The surface this nanobody covers on its target, a PhnB protein from Rhodobacterales, is made of several strands, with neighbouring helices and loops along their edge. Every structure and binding outcome here comes from computation, and none has been measured.

Target sequence: MSIHPYIHFQDGRCREAMAFYAEVLGGTDLMLSRYAELPESPEAWKGSDRIMHARMRVGDGMLMGADDAPGAAGEPQQSVSIMHAPRDAEAGRRIFDRLSEEGSIVVPYGPTSWSPGFGMLRDRFGTHWMLSTTPAAEPPAAEPSSDSVEEAEAHPT

Starting nanobody: QVQLQESGGGLVQPGGSLRLSCAASGRISSDYLASWFRQAPGKEREFVAVAIAGGIRTFYADSVQGRFTVSRDDAKNTVYLQMNSLKPEDTAVYYCAIFRLIRNGIGPGYWGQGTQVTVSA

This is the structural model for those sequences.
């Protein structure tokens, strides 16, 4: 059983966003279909570059998205983040920096008491991301101390 | 190669309901778009409804919005069109079609032979 994100983009940006995510997240098998490609579709759909459905593989998961139909408007995504678990903290740093380009940082990327790399951002397409690197499989001899929590003070927003 | 067969058409009074079924000879996966079209006498065939991403997203022609519902039952390889509040202008041959999603667009479609819906005044 699995759950996969389906992102609804505003302003016709699905193609650009999904291509960007494929590059940054290492996605494969990106598939895109335009509203204009449906045979005998409504006249308002003909000539539009808006994406009716997009999907790609990211690791063991699936990332999907679409634009609203031509002429329609929807609400921006709110109150939800897509969580991604990079293979290690350095990969997480690179992904975080790329996703945050022309976006905004909510929580600067860095270590916490429970993750060697954690950050939150809103990218330039309006998508909220949370990156959280999984700790090493075998814990250290001593548990993380309150120093990791106090180190969060060293990341002013 | 997928073959499609529509059923459930017939004669109905204005305000009535019909449920069209479209049985596919092969498996229909989430990579297929399931669509309904209709053609009235002397008119071009027109879009009615489409179900995308396994039925998660649906779209309807303005003339049927709120009255028609498209759905899928993948276990039965069947697509449905529930038609409520029927009007004389809904009289047409209704066609089921499916289209496979491919890397860069939509592949060739498979079409049924059609089923007649008549809404008598």
């Amino acid at each position: 059983m699995s759950i996969h994100p389906y992102i609804h983009f505003q302003d016709g940006r699905c193609r650009e966003a999904m291509a960007f995510y494929a590059e940054v997240l290492g996605g494969t098998d990106l598939m895109l279909s335009r509203y204009a490609e449906l045979p005998e579709s409504p006249e308002a759909w003909k000539g539009s570059d808006r994406i009716m459905h997009a999907r790609m593989r990211v690791g063991d998961g699936m990332l999907m998205g679409a634009d609203d139909a031509p002429g329609a408007a929807g609400e921006p995504q709110q109150s939800v983040s897509i969580m991604h678990a990079p293979r290690d903290a350095e990969a997480g740093r690179r992904i975080f920096d790329r996703l945050s380009e022309e976006g905004s940082i909510v929580v600067p990327y860095g270590p916490t008491s429970w993750s060697p790399g954690f950050g939150m951002l809103r990218d330039r397409f309006g998508t909220h991301w949370m990156l959280s690197t999984t700790p090493a499989a075998e814990p250290p001899a001593a548990e993380p101390s309150s120093d990791s929590v106090e180190e969060a003070e060293a990341h002013p927003t | 190669q997928v073959q499609l067969q529509e059923s459930g058409g017939g004669l109905v009074q204005p305000g009535g309901s019909l449920r069209l079924s479209c049985a596919a000879s092969g498996r229909i996966s989430s990579d297929y778009l399931a669509s309904w079209f209709r053609q009235a006498p002397g008119k071009e065939r027109e879009f009615v409804a489409v179900a995308i991403a396994g039925g998660i997203r649906t779209f309807y022609a303005d003339s049927v919005q709120g009255r028609f519902t498209v759905s899928r039952d993948d276990a039965k390889n069947t697509v449905y069109l529930q038609m409520n509040s029927l009007k004389p202008e809904d009289t047409a041959v209704y066609y089921c079609a499916i289209f496979r999603l491919i890397r860069n667009g939509i592949g060739p479609g498979y079409w049924g032979q059609g089923t007649q819906v008549t809404v008598s005044a």

Residues are numbered sequentially along each chain, without an antibody numbering scheme. Those of the target are marked as such, and all others belong to the binder. Each mutant is built on and compared with the reference, the best design so far, which at first is the starting nanobody.

Does the combination of D31E, L33A, R103N and I106V bring about stronger predicted binding than that of the reference?

Prediction: Yes, stronger binding results. In CDR1, E31 keeps the salt bridge that D31 makes with target R55, while A33 gives up leucine's packing on target M52 and only grazes target L38. In CDR3, position 103 trades a salt bridge with target D29 for packing on target M31 and a hydrogen bond to the backbone of target L32. V106 keeps target E37 but loses target S33, and nearby L101 gains contact with target S33 and M52. A closer fit of CDR3 along this strand may explain the gain, though no single mutation can be credited. All four are carried forward.

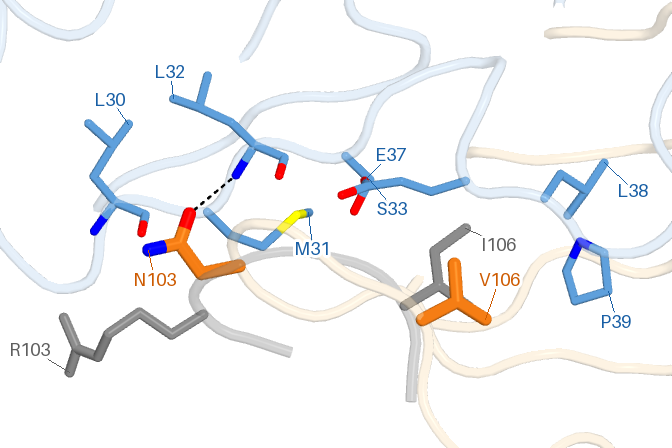
I106V and R103N near target M31, L32, S33 and E37, with old side chains in gray, new ones in orange and target residues in blue. The close-ups each come from a single predicted structure, whose polar contacts are dashed; the text goes by what most predictions agree on, which may be fewer bonds.

True or false: relative to the reference, R57D, F59E and G105P would favor predicted binding.

Prediction: False; they would strongly disfavor it, and no reliable complex emerges. In the reference, CDR2's R57 lies against target Y6 and A66 and hydrogen-bonds to target Y35 and the backbone of target M52 and D67. F59 rests on target Y35, W45 and A69. Acids probably suit this aromatic patch poorly, and proline may distort CDR3 where the G105 backbone bonds to target S33 and E37.

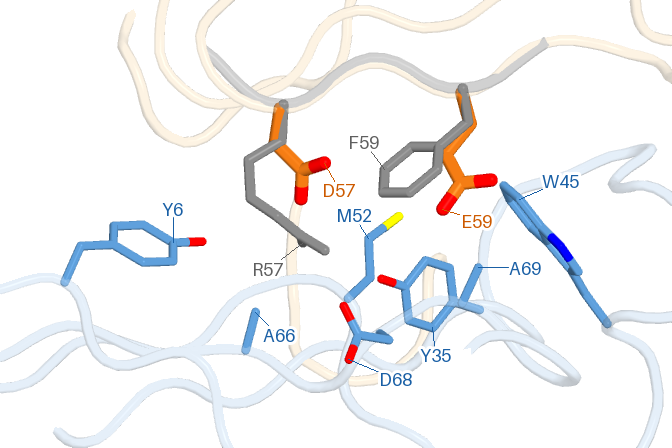
R57D and F59E, overlaid on the reference pose, near target Y6, Y35, W45 and M52.

If the binder carried G107S, would its predicted binding get stronger?

Prediction: No, it would stay about the same. Neither glycine nor serine at this CDR3 position makes lasting contact with the target, and the reference is kept.

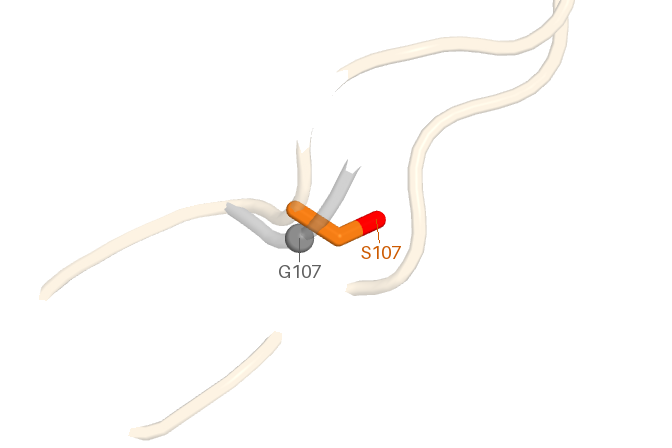
G107S, with no target residue close enough to draw.

Does N104D bring about stronger predicted binding than that of the reference?

Prediction: Yes, binding strengthens. N104 in CDR3 hydrogen-bonds to target R15 and pairs its backbone with that of target L32. Aspartate, nearly identical in shape, keeps the backbone bond and forms salt bridges with target R15 and R34. Matching these positive charges apparently outweighs both the nearby negative charge of target E37 and the loss of E31's salt bridge to target R55. Elsewhere, CDR2 gains packing on target M52 and H53. D104 joins the reference.

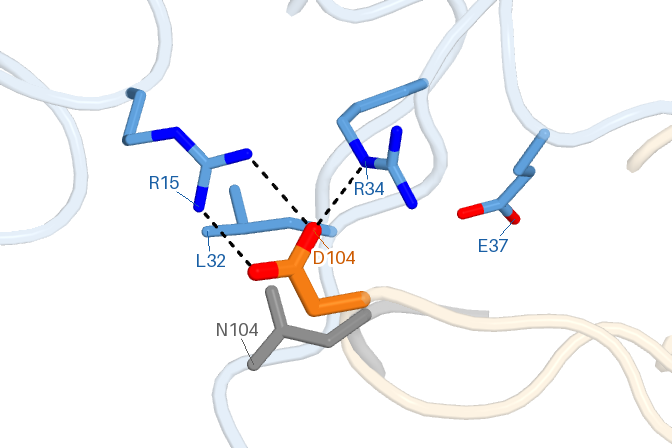
N104D among target R15, L32, R34 and E37.

True or false: relative to the reference, P108G would favor predicted binding.

Prediction: False; binding would be essentially unaffected. Glycine is more flexible than proline, but neither engages the target steadily from this part of CDR3. V106 picks up packing on target E37 without evident benefit, and P108 stays.

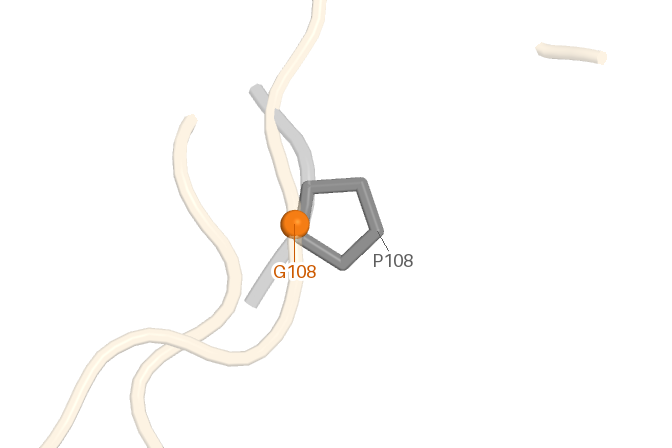
P108G, with no target residue within drawing range.

If the binder carried R57H, F59V and G105A, would its predicted binding get stronger?

Prediction: No, it would remain about level. H57 reproduces arginine's hydrogen bonds to target Y35 and the backbone of target M52, and packs against target Y6, H8 and A66. V59 still touches target Y35 and W45 but no longer target M52. A105 keeps the backbone bond to target E37, while D104 loses its bridge to target R34. The reference is retained, but the result suggests that position 57 can do without arginine if its hydrogen bonds and packing survive.

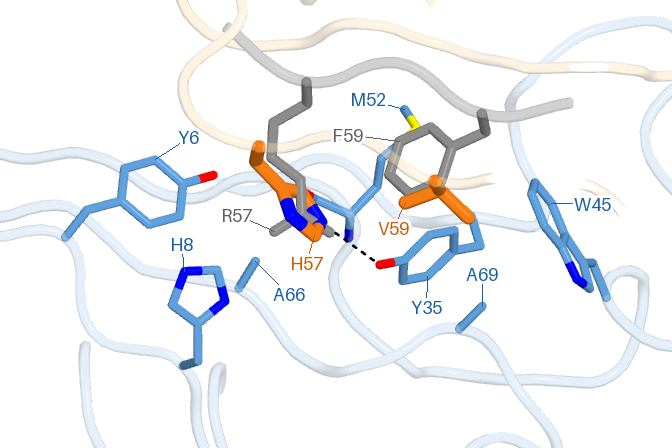
R57H and F59V beside target Y6, H8, Y35, W45 and M52.

Does G107S, now in a binder containing D104, bring about stronger predicted binding than that of the reference?

Prediction: No, binding weakens. Position 107 again has no lasting target contact. Elsewhere, D104 loses its bridge to target R34, and CDR2 exchanges packing on target M52 and H53 for contacts with target A66, D67 and A69. An indirect effect through loop shape is possible, but the contacts do not settle the cause. The mutation is dropped.

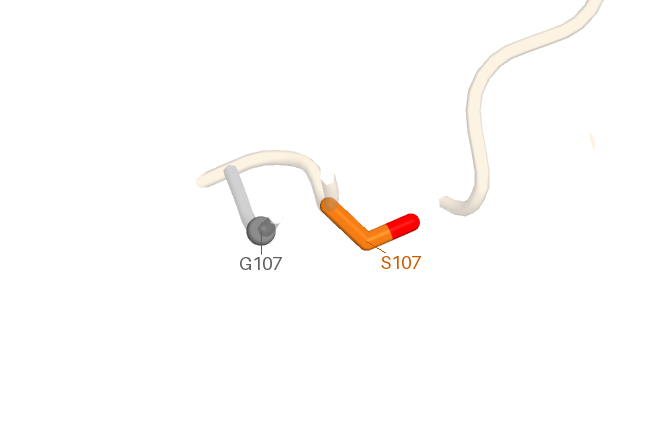
G107S in the D104 background, with no target residue near enough to show.

True or false: relative to the reference, A33S, L101I, N103G and D104W would favor predicted binding.

Prediction: False; they would disfavor it severely, leaving no dependable bound arrangement. A33 only brushes target L38, but the CDR3 residues have more to lose: L101 packs on target M52, and N103 engages target M31 and L32. Tryptophan also cannot replace D104's salt bridges with target R15 and R34. Any of these changes could contribute.

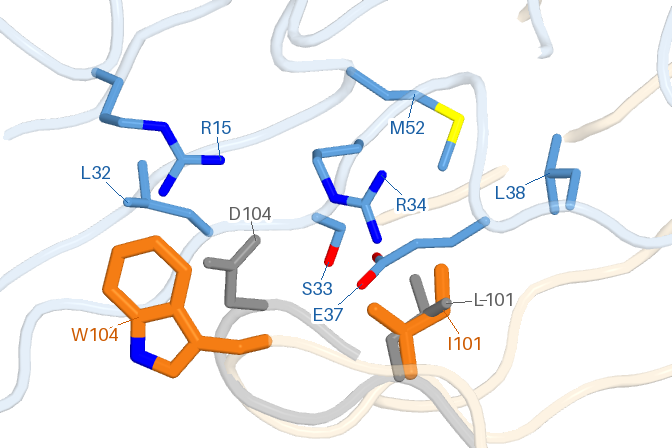
D104W and L101I near target R15, R34, L38 and M52.

If the binder carried A33S, L101I and N103L, would its predicted binding get stronger?

Prediction: No, it would weaken greatly. S33 grazes target L38 just as alanine does. I101, branched closer to the backbone than leucine, leaves target M52 and only skims target S33 and L38. L103 still packs on target M31, but its nonpolar side chain cannot hydrogen-bond to the backbone of target L32. D104 also loses target R34. Keeping the aspartate thus seems insufficient when the residues around it fit poorly.

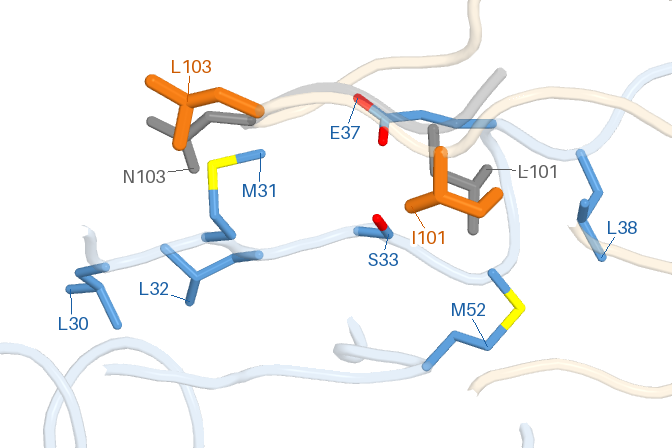
L101I and N103L near target M31, L32, S33, L38 and M52.

Does the combination of F99S, L101I and D104L bring about stronger predicted binding than that of the reference?

Prediction: No, binding weakens sharply. In CDR3, S99 still touches target P39, though it offers far less nonpolar surface than phenylalanine, and position 101 shifts from target M52 to target M31. L104 retains the backbone bond to target L32 but has no charge for target R15 and R34. That loss is a likely cause, although L101I also recurs in these poorly faring mutants and is never tested alone.

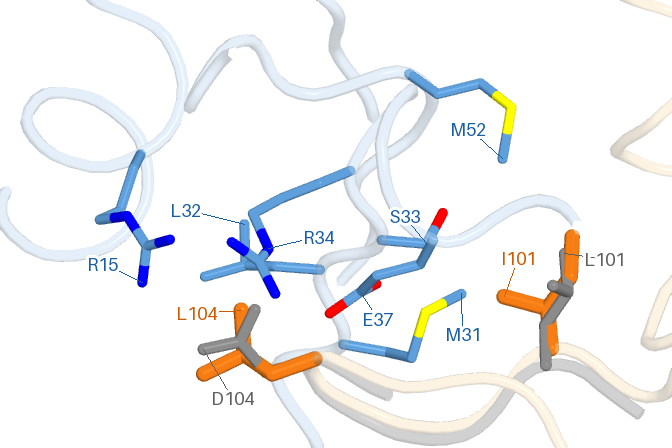
D104L and L101I near target R15, M31, R34 and M52.

True or false: relative to the reference, Y32D, G107S and P108G would favor predicted binding.

Prediction: True. Position 32 in CDR1 and positions 107 and 108 in CDR3 make no lasting target contact before or after, so the effect is presumably indirect. E31 regains its salt bridge with target R55 and V106 packs on target E37, while L101 leaves target M52. Neither G107S nor P108G helps alone, yet that does not single out Y32D, since the mutations may act together. All three enter the reference.

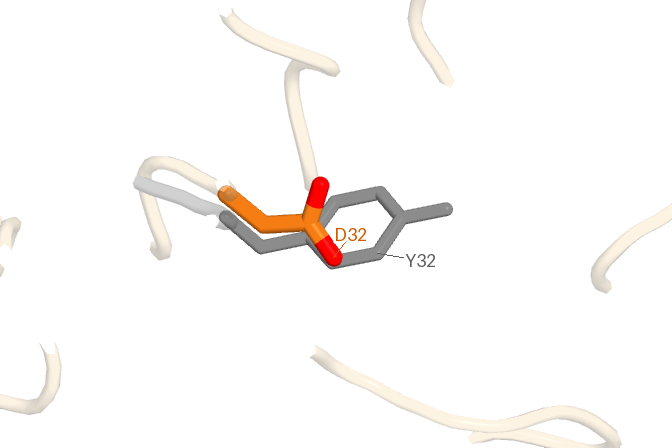
Y32D, with no target residue close enough to appear.

If the binder carried V50A, R57S, F59M and D104R, would its predicted binding get stronger?

Prediction: No, it would become much weaker. In CDR2, A50 loses valine's packing on target L38. S57 merely grazes target Y6, whereas R57 hydrogen-bonds to target Y6, Y35 and the backbone of target M52. M59 preserves phenylalanine's contacts. R104 keeps the backbone bond to target L32 but loses the salt bridges, placing a positive charge near target R15 and R34. Both loops probably pay a price.

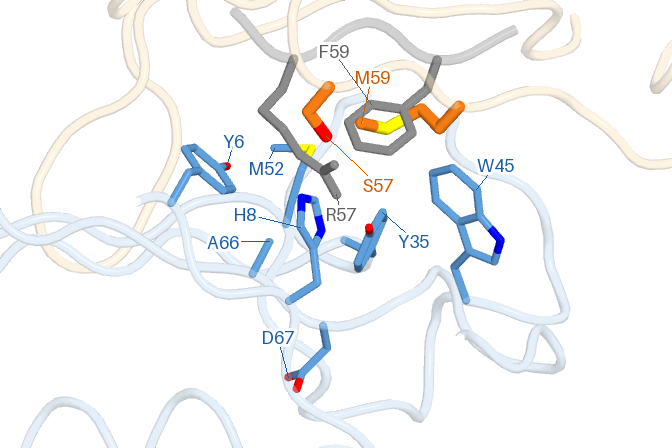
R57S and F59M near target Y6, Y35, W45 and M52.

Does the combination of R57Q, F59P, L101E and D104E bring about stronger predicted binding than that of the reference?

Prediction: No, binding falls off steeply. Q57 still bonds to target Y35 and the backbone of target M52, though it loses target Y6 and H53, and P59 keeps phenylalanine's packing partners. CDR3 changes more: E101 loses leucine's light contacts, E104 has no lasting contact at all, and N103 switches its hydrogen bond from target L32 to target S33. Glutamate has aspartate's charge, so its extra length may be the difficulty, but the accompanying mutations prevent a firm conclusion.

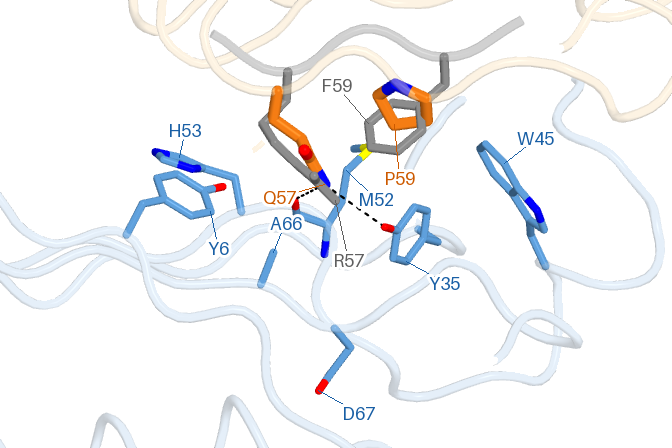
R57Q and F59P near target Y6, Y35, W45, M52 and H53.

True or false: relative to the reference, I56Y, R57G, D104E and G105F would favor predicted binding.

Prediction: False; they would heavily disfavor it, and the binder cannot be placed reliably. I56 in CDR2 has only a glancing contact with target Y6, but glycine removes the whole hydrogen-bonding side chain at 57. CDR3 meanwhile receives a longer acid and a bulky ring where it meets target R15, R34 and E37. Disturbing both regions at once plausibly explains the result.

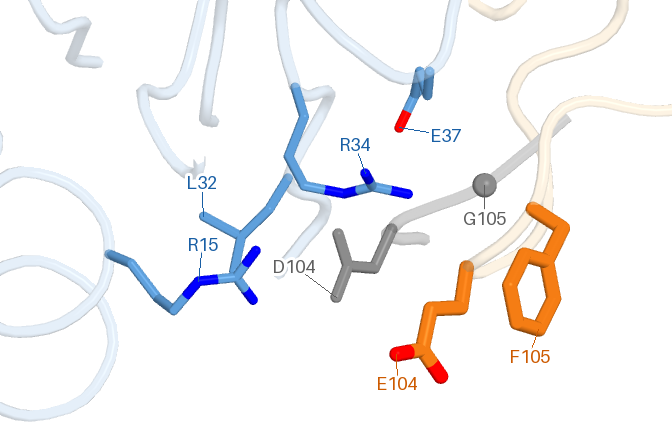
D104E and G105F, superimposed on the reference pose, beside target R15, L32, R34 and E37.

If the binder carried R57N, F99Y, D104W and G105P, would its predicted binding get stronger?

Prediction: No, it would weaken drastically, with no trustworthy complex. Asparagine may be too short to reach R57's partners, and tyrosine adds a hydroxyl to the ring that rests on target P39. Tryptophan removes the charge facing target R15 and R34, while proline constrains the backbone that bonds to target E37. Their separate effects cannot be told apart.

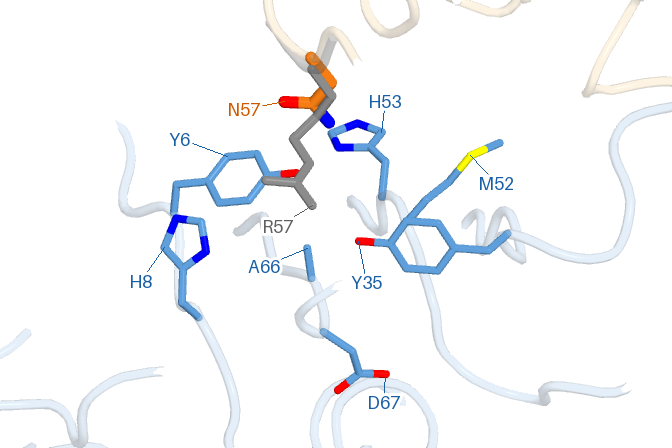
R57N, placed on the reference pose, near target Y6, Y35, M52 and H53.

Does G105F bring about stronger predicted binding than that of the reference?

Prediction: No, binding weakens. The backbone bond to target E37 survives, but the ring finds no packing partner. New hydrogen bonds from R57 and N103 to the backbone of target D67 and L30, respectively, do not compensate. Since alanine is tolerated here in an earlier combination, bulk is the likelier problem, and G105 stays.

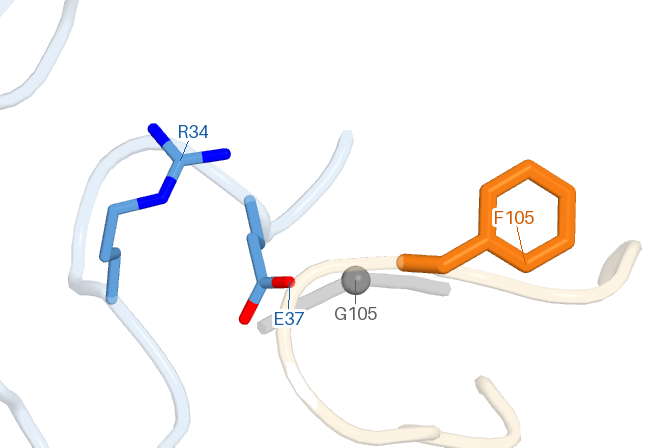
G105F next to target R34 and E37.

True or false: relative to the reference, E31D would favor predicted binding.

Prediction: False; binding would barely change. Both acids pack on target M31 and form a salt bridge with target R55, so this CDR1 position appears indifferent to the difference in length. E31 is kept.

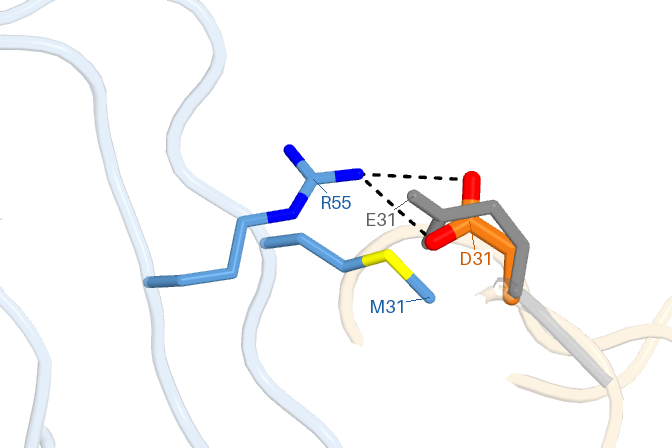
E31D beside target M31 and R55.

The best design overall carries D31E, Y32D, L33A, R103N, N104D, I106V, G107S and P108G. It is predicted to bind far better than the starting nanobody, and its interface is modelled with confidence.

Final sequence: QVQLQESGGGLVQPGGSLRLSCAASGRISSEDAASWFRQAPGKEREFVAVAIAGGIRTFYADSVQGRFTVSRDDAKNTVYLQMNSLKPEDTAVYYCAIFRLINDGVSGGYWGQGTQVTVSA

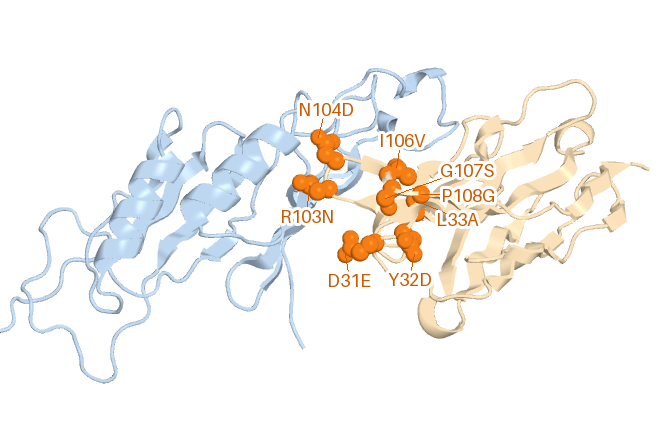
The whole final complex, with the target in pale blue, the binder in pale orange and side chains that differ from the start as orange spheres.

The predictions favor a binder whose CDR3 follows the target's M31–E37 stretch closely. Aspartate at 104, facing target R15 and R34, has the clearest support, since it helps on its own. Beside it, the favored design has asparagine at 103 to bond with the backbone of target L32, a small residue at 105, and valine at 106 against target E37. Either acid at 31 can pair with target R55.

In CDR2, the predictions favor a residue at 57 that both packs and hydrogen-bonds, such as arginine or histidine, and a nonpolar one at 59 against target Y35 and W45. V50, I52 and A53 cover target L38, M52 and H53. F99 rests on target P39, while framework residues F37, R45, F47 and W111 meet target E40, P42 and W45, with R45 supplying a salt bridge.

The predictions argue against phenylalanine at 105. Less certainly, because these appear only in combinations, they also disfavor replacing D104 or L101, losing the polar side chain at 103, very short residues at 57, acids at 57 and 59, and proline at 105. Positions 32, 107 and 108 lack steady contact with the target yet can shift predicted binding, so they are best judged together with the rest of the design.